Q: The target is the crossover junction endodeoxyribonuclease RuvC from Methanomicrobiales, possibly just one domain: MIVIGIDPGIARVGYGVIEKQERQIRPLCYGCIETSARDRTTSHRLHEIYTRIQALIAEHSPDEIAVEELFFTKNVTSAIRVAEVRGVILLAADRIWSAAF

The starting binder is a nanobody: EVQLVESGGGLVQPGGSLRLSCAASGFTNSIRKYAWFRQAPGKEREGVSGISVIFGTTYYADSVKGRFTISSDNAKNTVYLQMNSLRPEDTAVYYCARAKPGAKNVLDPSGMIYWGKGTLVTVSS

Where does it sit?

A: Against the target's strand from Glu64 to Val67, its helix from Leu90 to Ala93, and the adjoining loops, which include Asp63, Asp94 and Trp97. Numbering is sequential along each chain, not by an antibody scheme. None of these binders has been made or tested; structures and outcomes alike are predictions.

Q: The first step is G102F, in CDR3. Does it reduce binding?

A: Yes, predicted binding falls. The binder's Gly102 makes a backbone hydrogen bond with target Ala93; with phenylalanine, the binder cannot be placed reliably. The ring may be too bulky here.

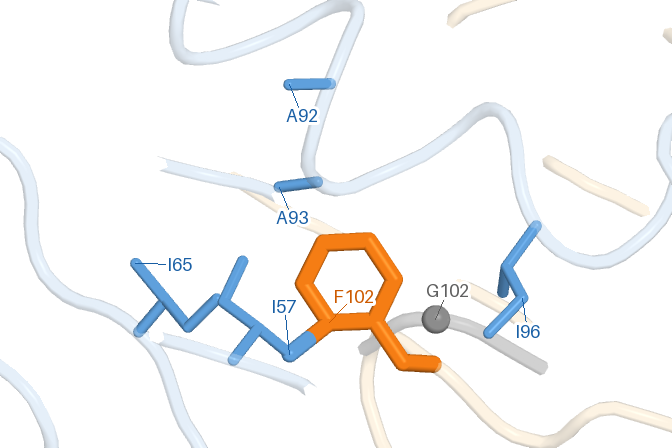
G102F near target Ile65, Ala93 and Ile96, with the old residue gray, the new one orange and the target's residues blue. Only one of the repeated predictions is pictured each time, with dashes for its possible hydrogen bonds; the discussion ignores those that don't recur across predictions.

Q: If G102F were made together with Y114H, would you call the binder stronger or weaker?

A: Weaker, by prediction. The binder's Tyr114 hydrogen-bonds to target Glu64, but the variant's position is too uncertain to tell what histidine does. The parent sequence, meaning the best so far, is still the starting one.

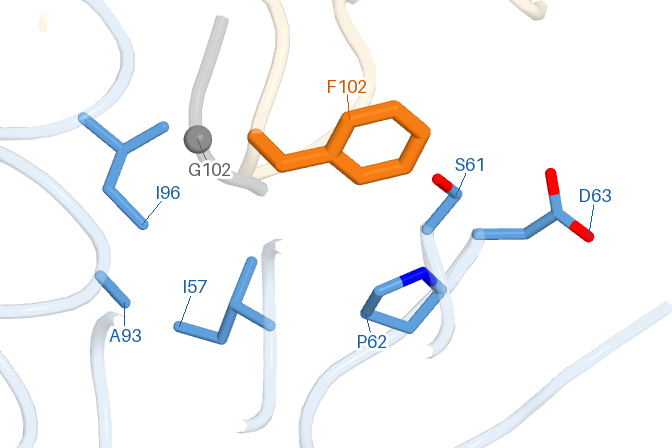
G102F with target Ser61, Pro62, Asp63 and Ala93.

Q: Would N29A with G102S be a gain or a loss?

A: A large predicted gain, and this becomes the parent sequence. In CDR1, Ala29 gives up asparagine's hydrogen bond to target Glu64. Residue 102 trades its backbone bond with target Ala93 for contact with Ser61. The binder's Lys100 gains a salt bridge to target Asp63, while its Lys33 loses one to Asp94. Small side chains may let the loops settle differently, though neither swap can be credited alone.

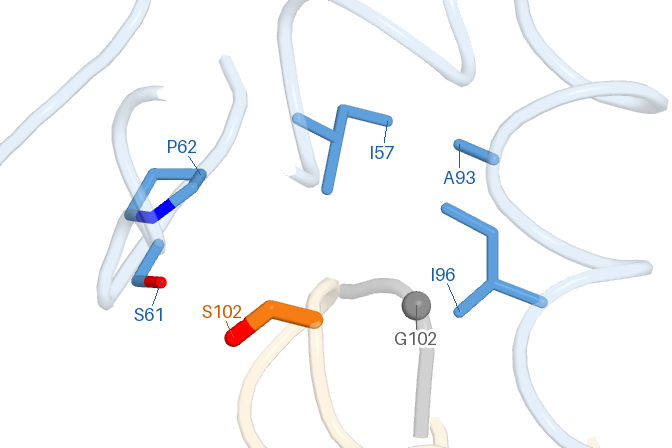
G102S beside target Ile57, Ser61 and Pro62.

Q: Is binding better after S30V and Y59F, or not?

A: Not. It is predicted to be worse. The binder's Ser30 hydrogen-bonds to the backbone of target Ile65 and Val67, whereas valine keeps no stable contact. In CDR2, Phe59 touches target Ile96 and Ser98 but lacks the hydroxyl with which tyrosine bonds to the Trp97 backbone. Either loss could matter.

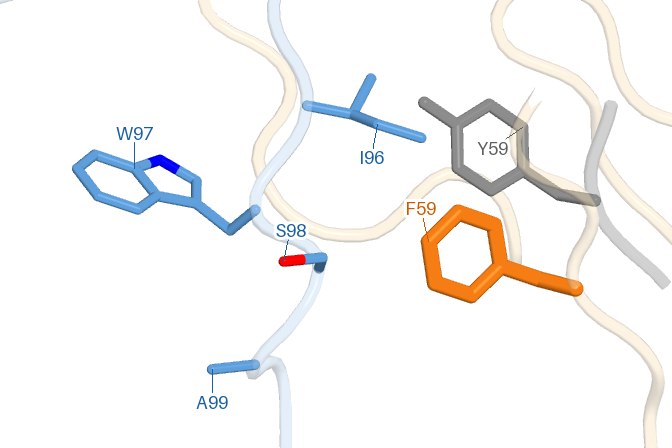
Y59F with target Ile96, Trp97, Ser98 and Ala99.

Q: Do K33I and F55L reduce binding?

A: Yes, in the prediction they do. The binder's Lys33 hydrogen-bonds to the backbone of target Ala93; isoleucine, touching Asp94 and Ile96, has no amine to do that. Leu55 keeps phenylalanine's contacts with target Leu91 and Asp94 but misses Leu90. The two effects cannot be separated.

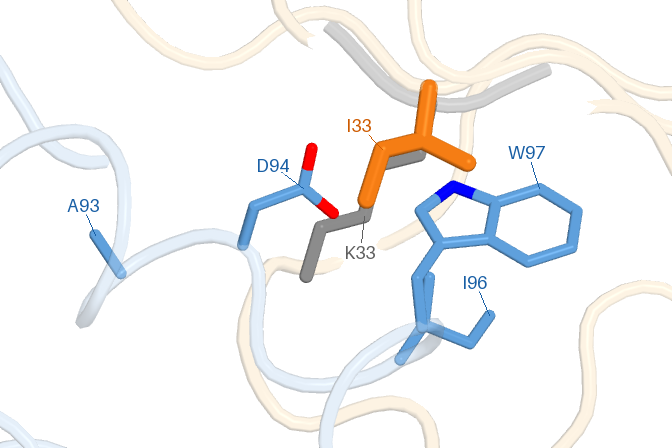
K33I with target Ala93, Asp94, Ile96 and Trp97.

Q: With P101A and K104R, is the binder stronger or weaker?

A: Stronger, as modelled, and both swaps enter the parent sequence. The binder's Pro101 rests against target Pro62 through Ile65. Alanine has the backbone NH that proline lacks and forms a backbone bond with target Asp63, while the binder's Ser102 gains one with Pro62. Arg104 shifts lysine's backbone pairing from target Ser98 to Trp97, although it lies near the like-charged Arg95. The added pairing plausibly helps, but the credit belongs to the pair of swaps.

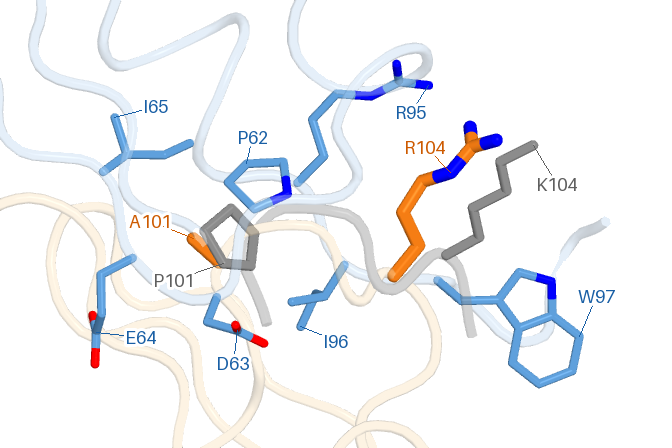
P101A and K104R with target Pro62 to Ile65 and Arg95 to Trp97.

Q: Would T57I with Y59H be a gain or a loss?

A: Neither one; predicted binding is about level, so the parent sequence stays. The binder's residue 57 touches target Ile96 before and after, and histidine takes over tyrosine's contact with Trp97. These CDR2 positions seem to have some latitude.

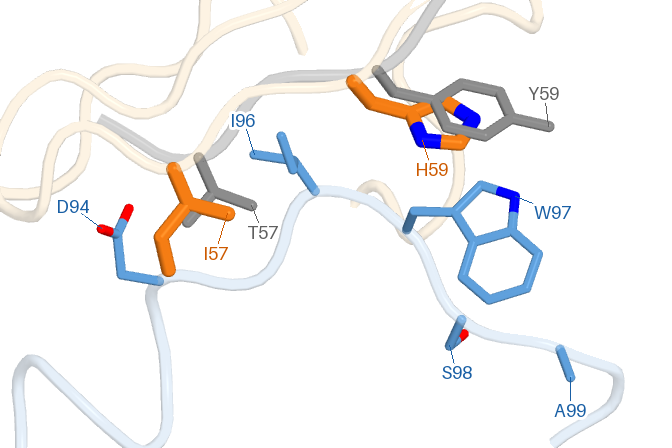
T57I and Y59H near target Ile96, Trp97 and Ser98.

Q: Is binding better after I54T and S102T?

A: No, it is computed to be worse. The binder's residue 54 only grazes target Asp94 either way. Thr102 still touches target Ser61 and Pro62 but loses serine's backbone-to-backbone bond with Pro62. Its extra methyl may crowd the loop, consistent with phenylalanine's result here, though I54T could contribute.

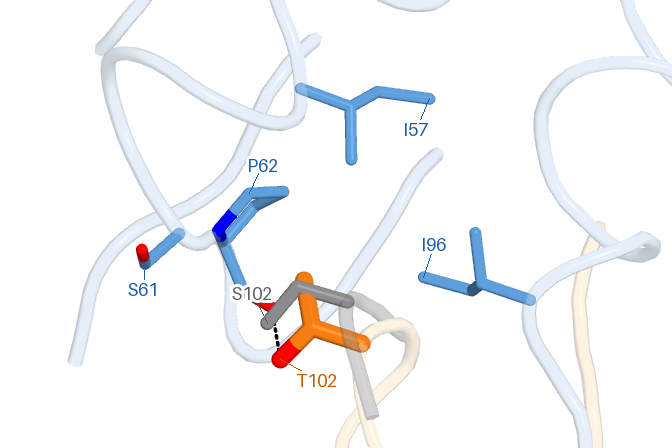
S102T beside target Ser61 and Pro62.

Q: Does I31K reduce binding?

A: Yes, predicted binding drops sharply. The binder's Ile31 nestles against target Ile65, Ala93 and Asp94, between strand and helix. Lysine merely brushes Asp94, and the neighboring binder Ser30 loses its backbone bond with target Ile65. This largely nonpolar spot probably suits a charged side chain poorly, even with an acid nearby.

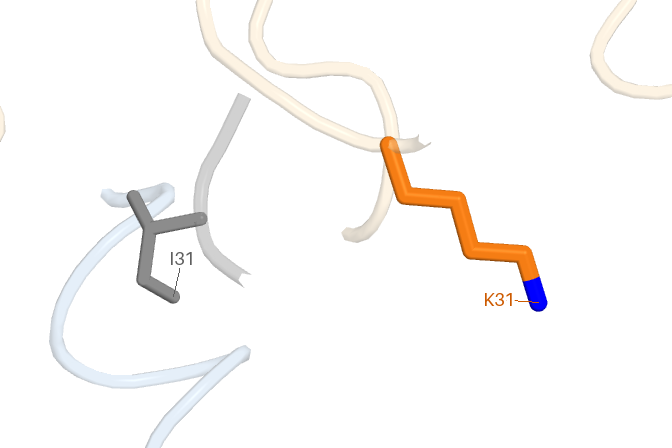
I31K, with the old binder laid onto the new pose and no target residue close enough to draw.

Q: If A101R and I113K were made, would the binder be stronger or weaker?

A: Far weaker, by prediction. The binder's Ala101 and Ile113 both lie against the target's acidic Asp63 and Glu64 stretch, so positive charges might seem welcome. Yet no dependable binding arrangement emerges. Long side chains may disturb the close backbone fit, but that is an inference.

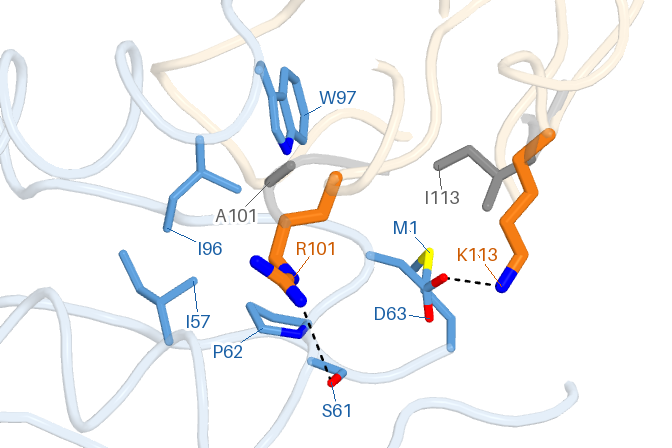
A101R and I113K with target residues including Ser61, Pro62 and Asp63.

Q: Would K100R be a gain or a loss?

A: Neither, as computed, and Lys100 stays. The binder's lysine touches target Asp63; arginine keeps that contact and adds a salt bridge. The contacts do not explain why this brings no clear benefit.

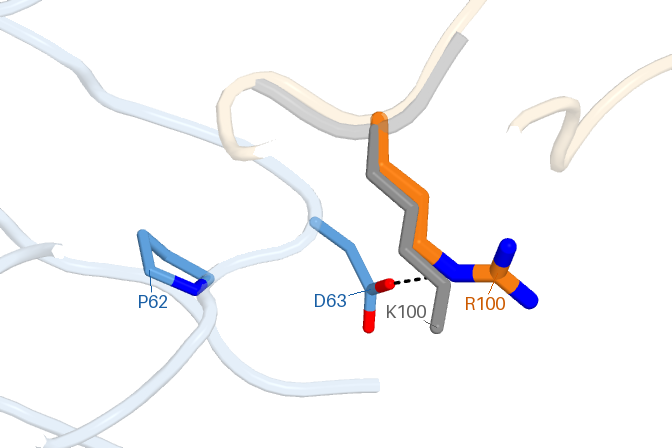
K100R beside target Pro62 and Asp63.

Q: Is binding better after S52N and R104Y, or not?

A: Not. The prediction is worse. The binder's Asn52 hydrogen-bonds to target Asp94, as serine does. Tyr104 removes the like-charge encounter with target Arg95, rests against it, and moves its backbone pairing from Trp97 to Ser98. Meanwhile the binder's Lys33 leaves target Asp94 and Ile96 for Trp97. That rearrangement may outweigh any relief of repulsion.

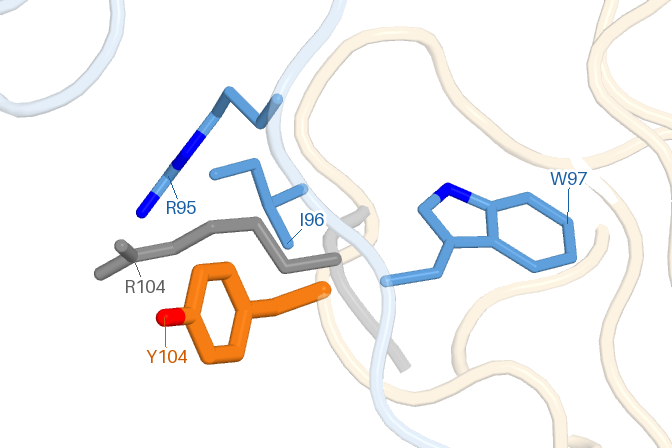
R104Y with target Arg95, Ile96 and Trp97.

Q: Does A99V, in the binder's CDR3, reduce binding?

A: No, predicted binding holds, and the parent sequence is unchanged. Alanine and valine both only skim target Asp63, so the extra bulk probably has little to act on.

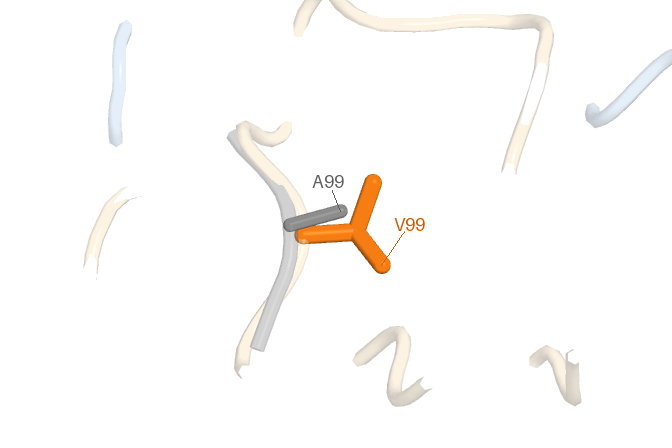
A99V, with no target residue near enough to draw.

Q: With I54R and F55V, is the binder stronger or weaker?

A: Much weaker, as modelled. The binder's Ile54 lightly touches target Leu90 and Asp94, and its Phe55 covers both along with Leu91. The variant has no trustworthy placement. A charge beside those leucines, reduced nonpolar cover, or both could be responsible.

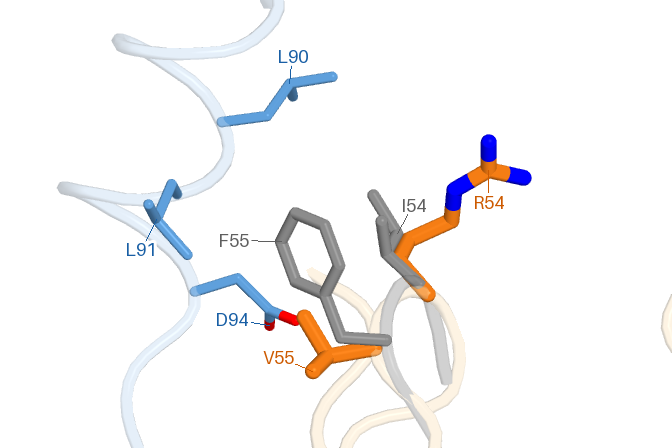
I54R and F55V laid onto the earlier design's pose, by target Leu90, Leu91 and Asp94.

Q: Would I31H with I54K be a gain or a loss?

A: A large predicted loss. Both swaps put polar side chains where the binder's isoleucines face the target's helix, and the new contacts are too uncertain to read. This fits the earlier results at both positions without showing which matters more.

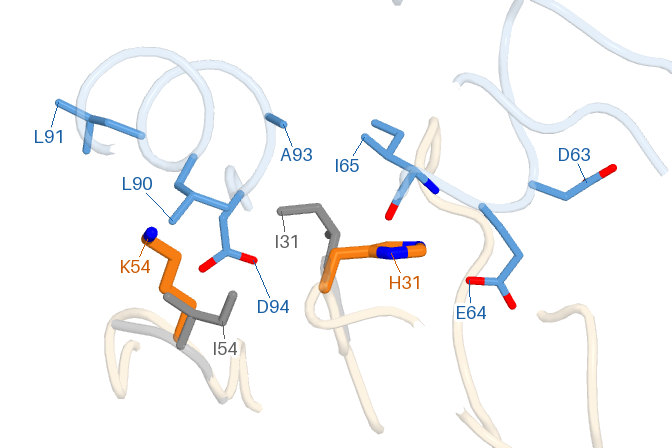
I31H and I54K laid onto the earlier design's pose, near target Ile65, Leu90, Ala93 and Asp94.

Q: Is binding better after F55I, or not?

A: Better, yes, in the prediction, and the swap is kept. Isoleucine gives up phenylalanine's contact with target Leu90 but retains Leu91 and Asp94. The backbones of binder residues 54 and 55 now hydrogen-bond to target Asp94, and the binder's Ser52 gains a bond to that residue's backbone. Isoleucine's shape may let CDR2 close around the aspartate. Leucine and valine appear here only alongside other swaps, so their own effects are unknown.

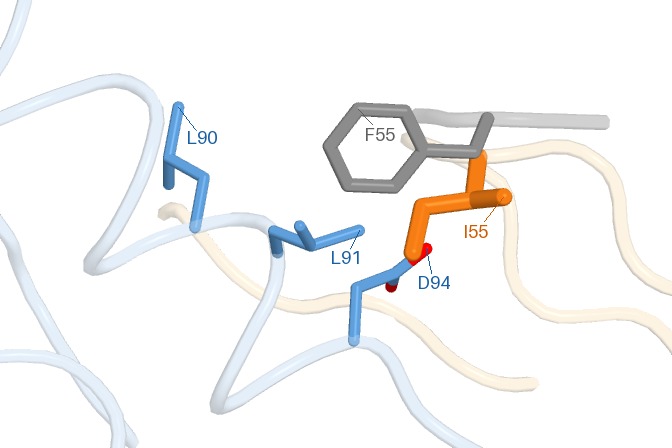
F55I with target Leu90, Leu91 and Asp94.

Q: Which design is best overall?

A: The one carrying N29A, F55I, P101A, G102S and K104R, with a confidently modelled interface and far better predicted binding than the start: EVQLVESGGGLVQPGGSLRLSCAASGFTASIRKYAWFRQAPGKEREGVSGISVIIGTTYYADSVKGRFTISSDNAKNTVYLQMNSLRPEDTAVYYCARAKASARNVLDPSGMIYWGKGTLVTVSS

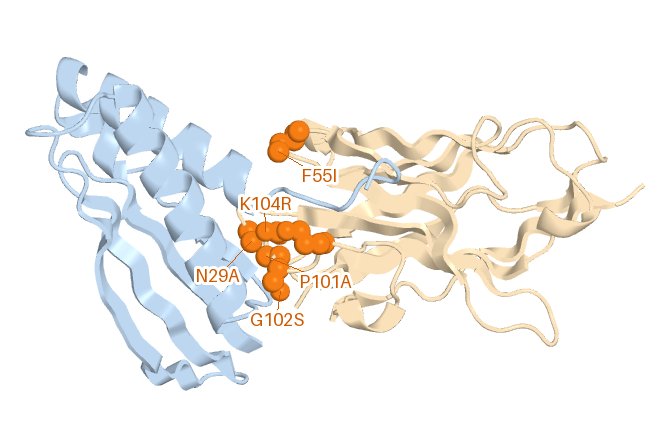
The final complex, with the target pale blue, the binder pale orange and side chains that differ from the start as orange spheres.

Q: What does this target want from a binder?

A: The predictions favor backbone pairing along the target's Pro62 to Val67 stretch, supplied by small binder residues: Ser30, Ala101 and Ser102. Beside them, the binder's Arg98 forms a salt bridge with target Glu64. At the helix they favor nonpolar side chains, with binder Ile31 against target Ile65 and Ala93, and binder Ile55 against Leu91. Target Asp94 takes hydrogen bonds from binder Ser52 and the CDR2 backbone. Binder Lys33 bonds to the nearby target backbone, and binder Arg104 pairs with Trp97.

Binder positions 57, 59, 99 and 100 tolerate some change. The predictions argue against lysine at 31 and phenylalanine at 102 and, less directly because the swaps come in pairs, against polar or charged residues at 54 and long positive ones at 101 and 113. An acidic target residue nearby is not reason enough to add a positive charge.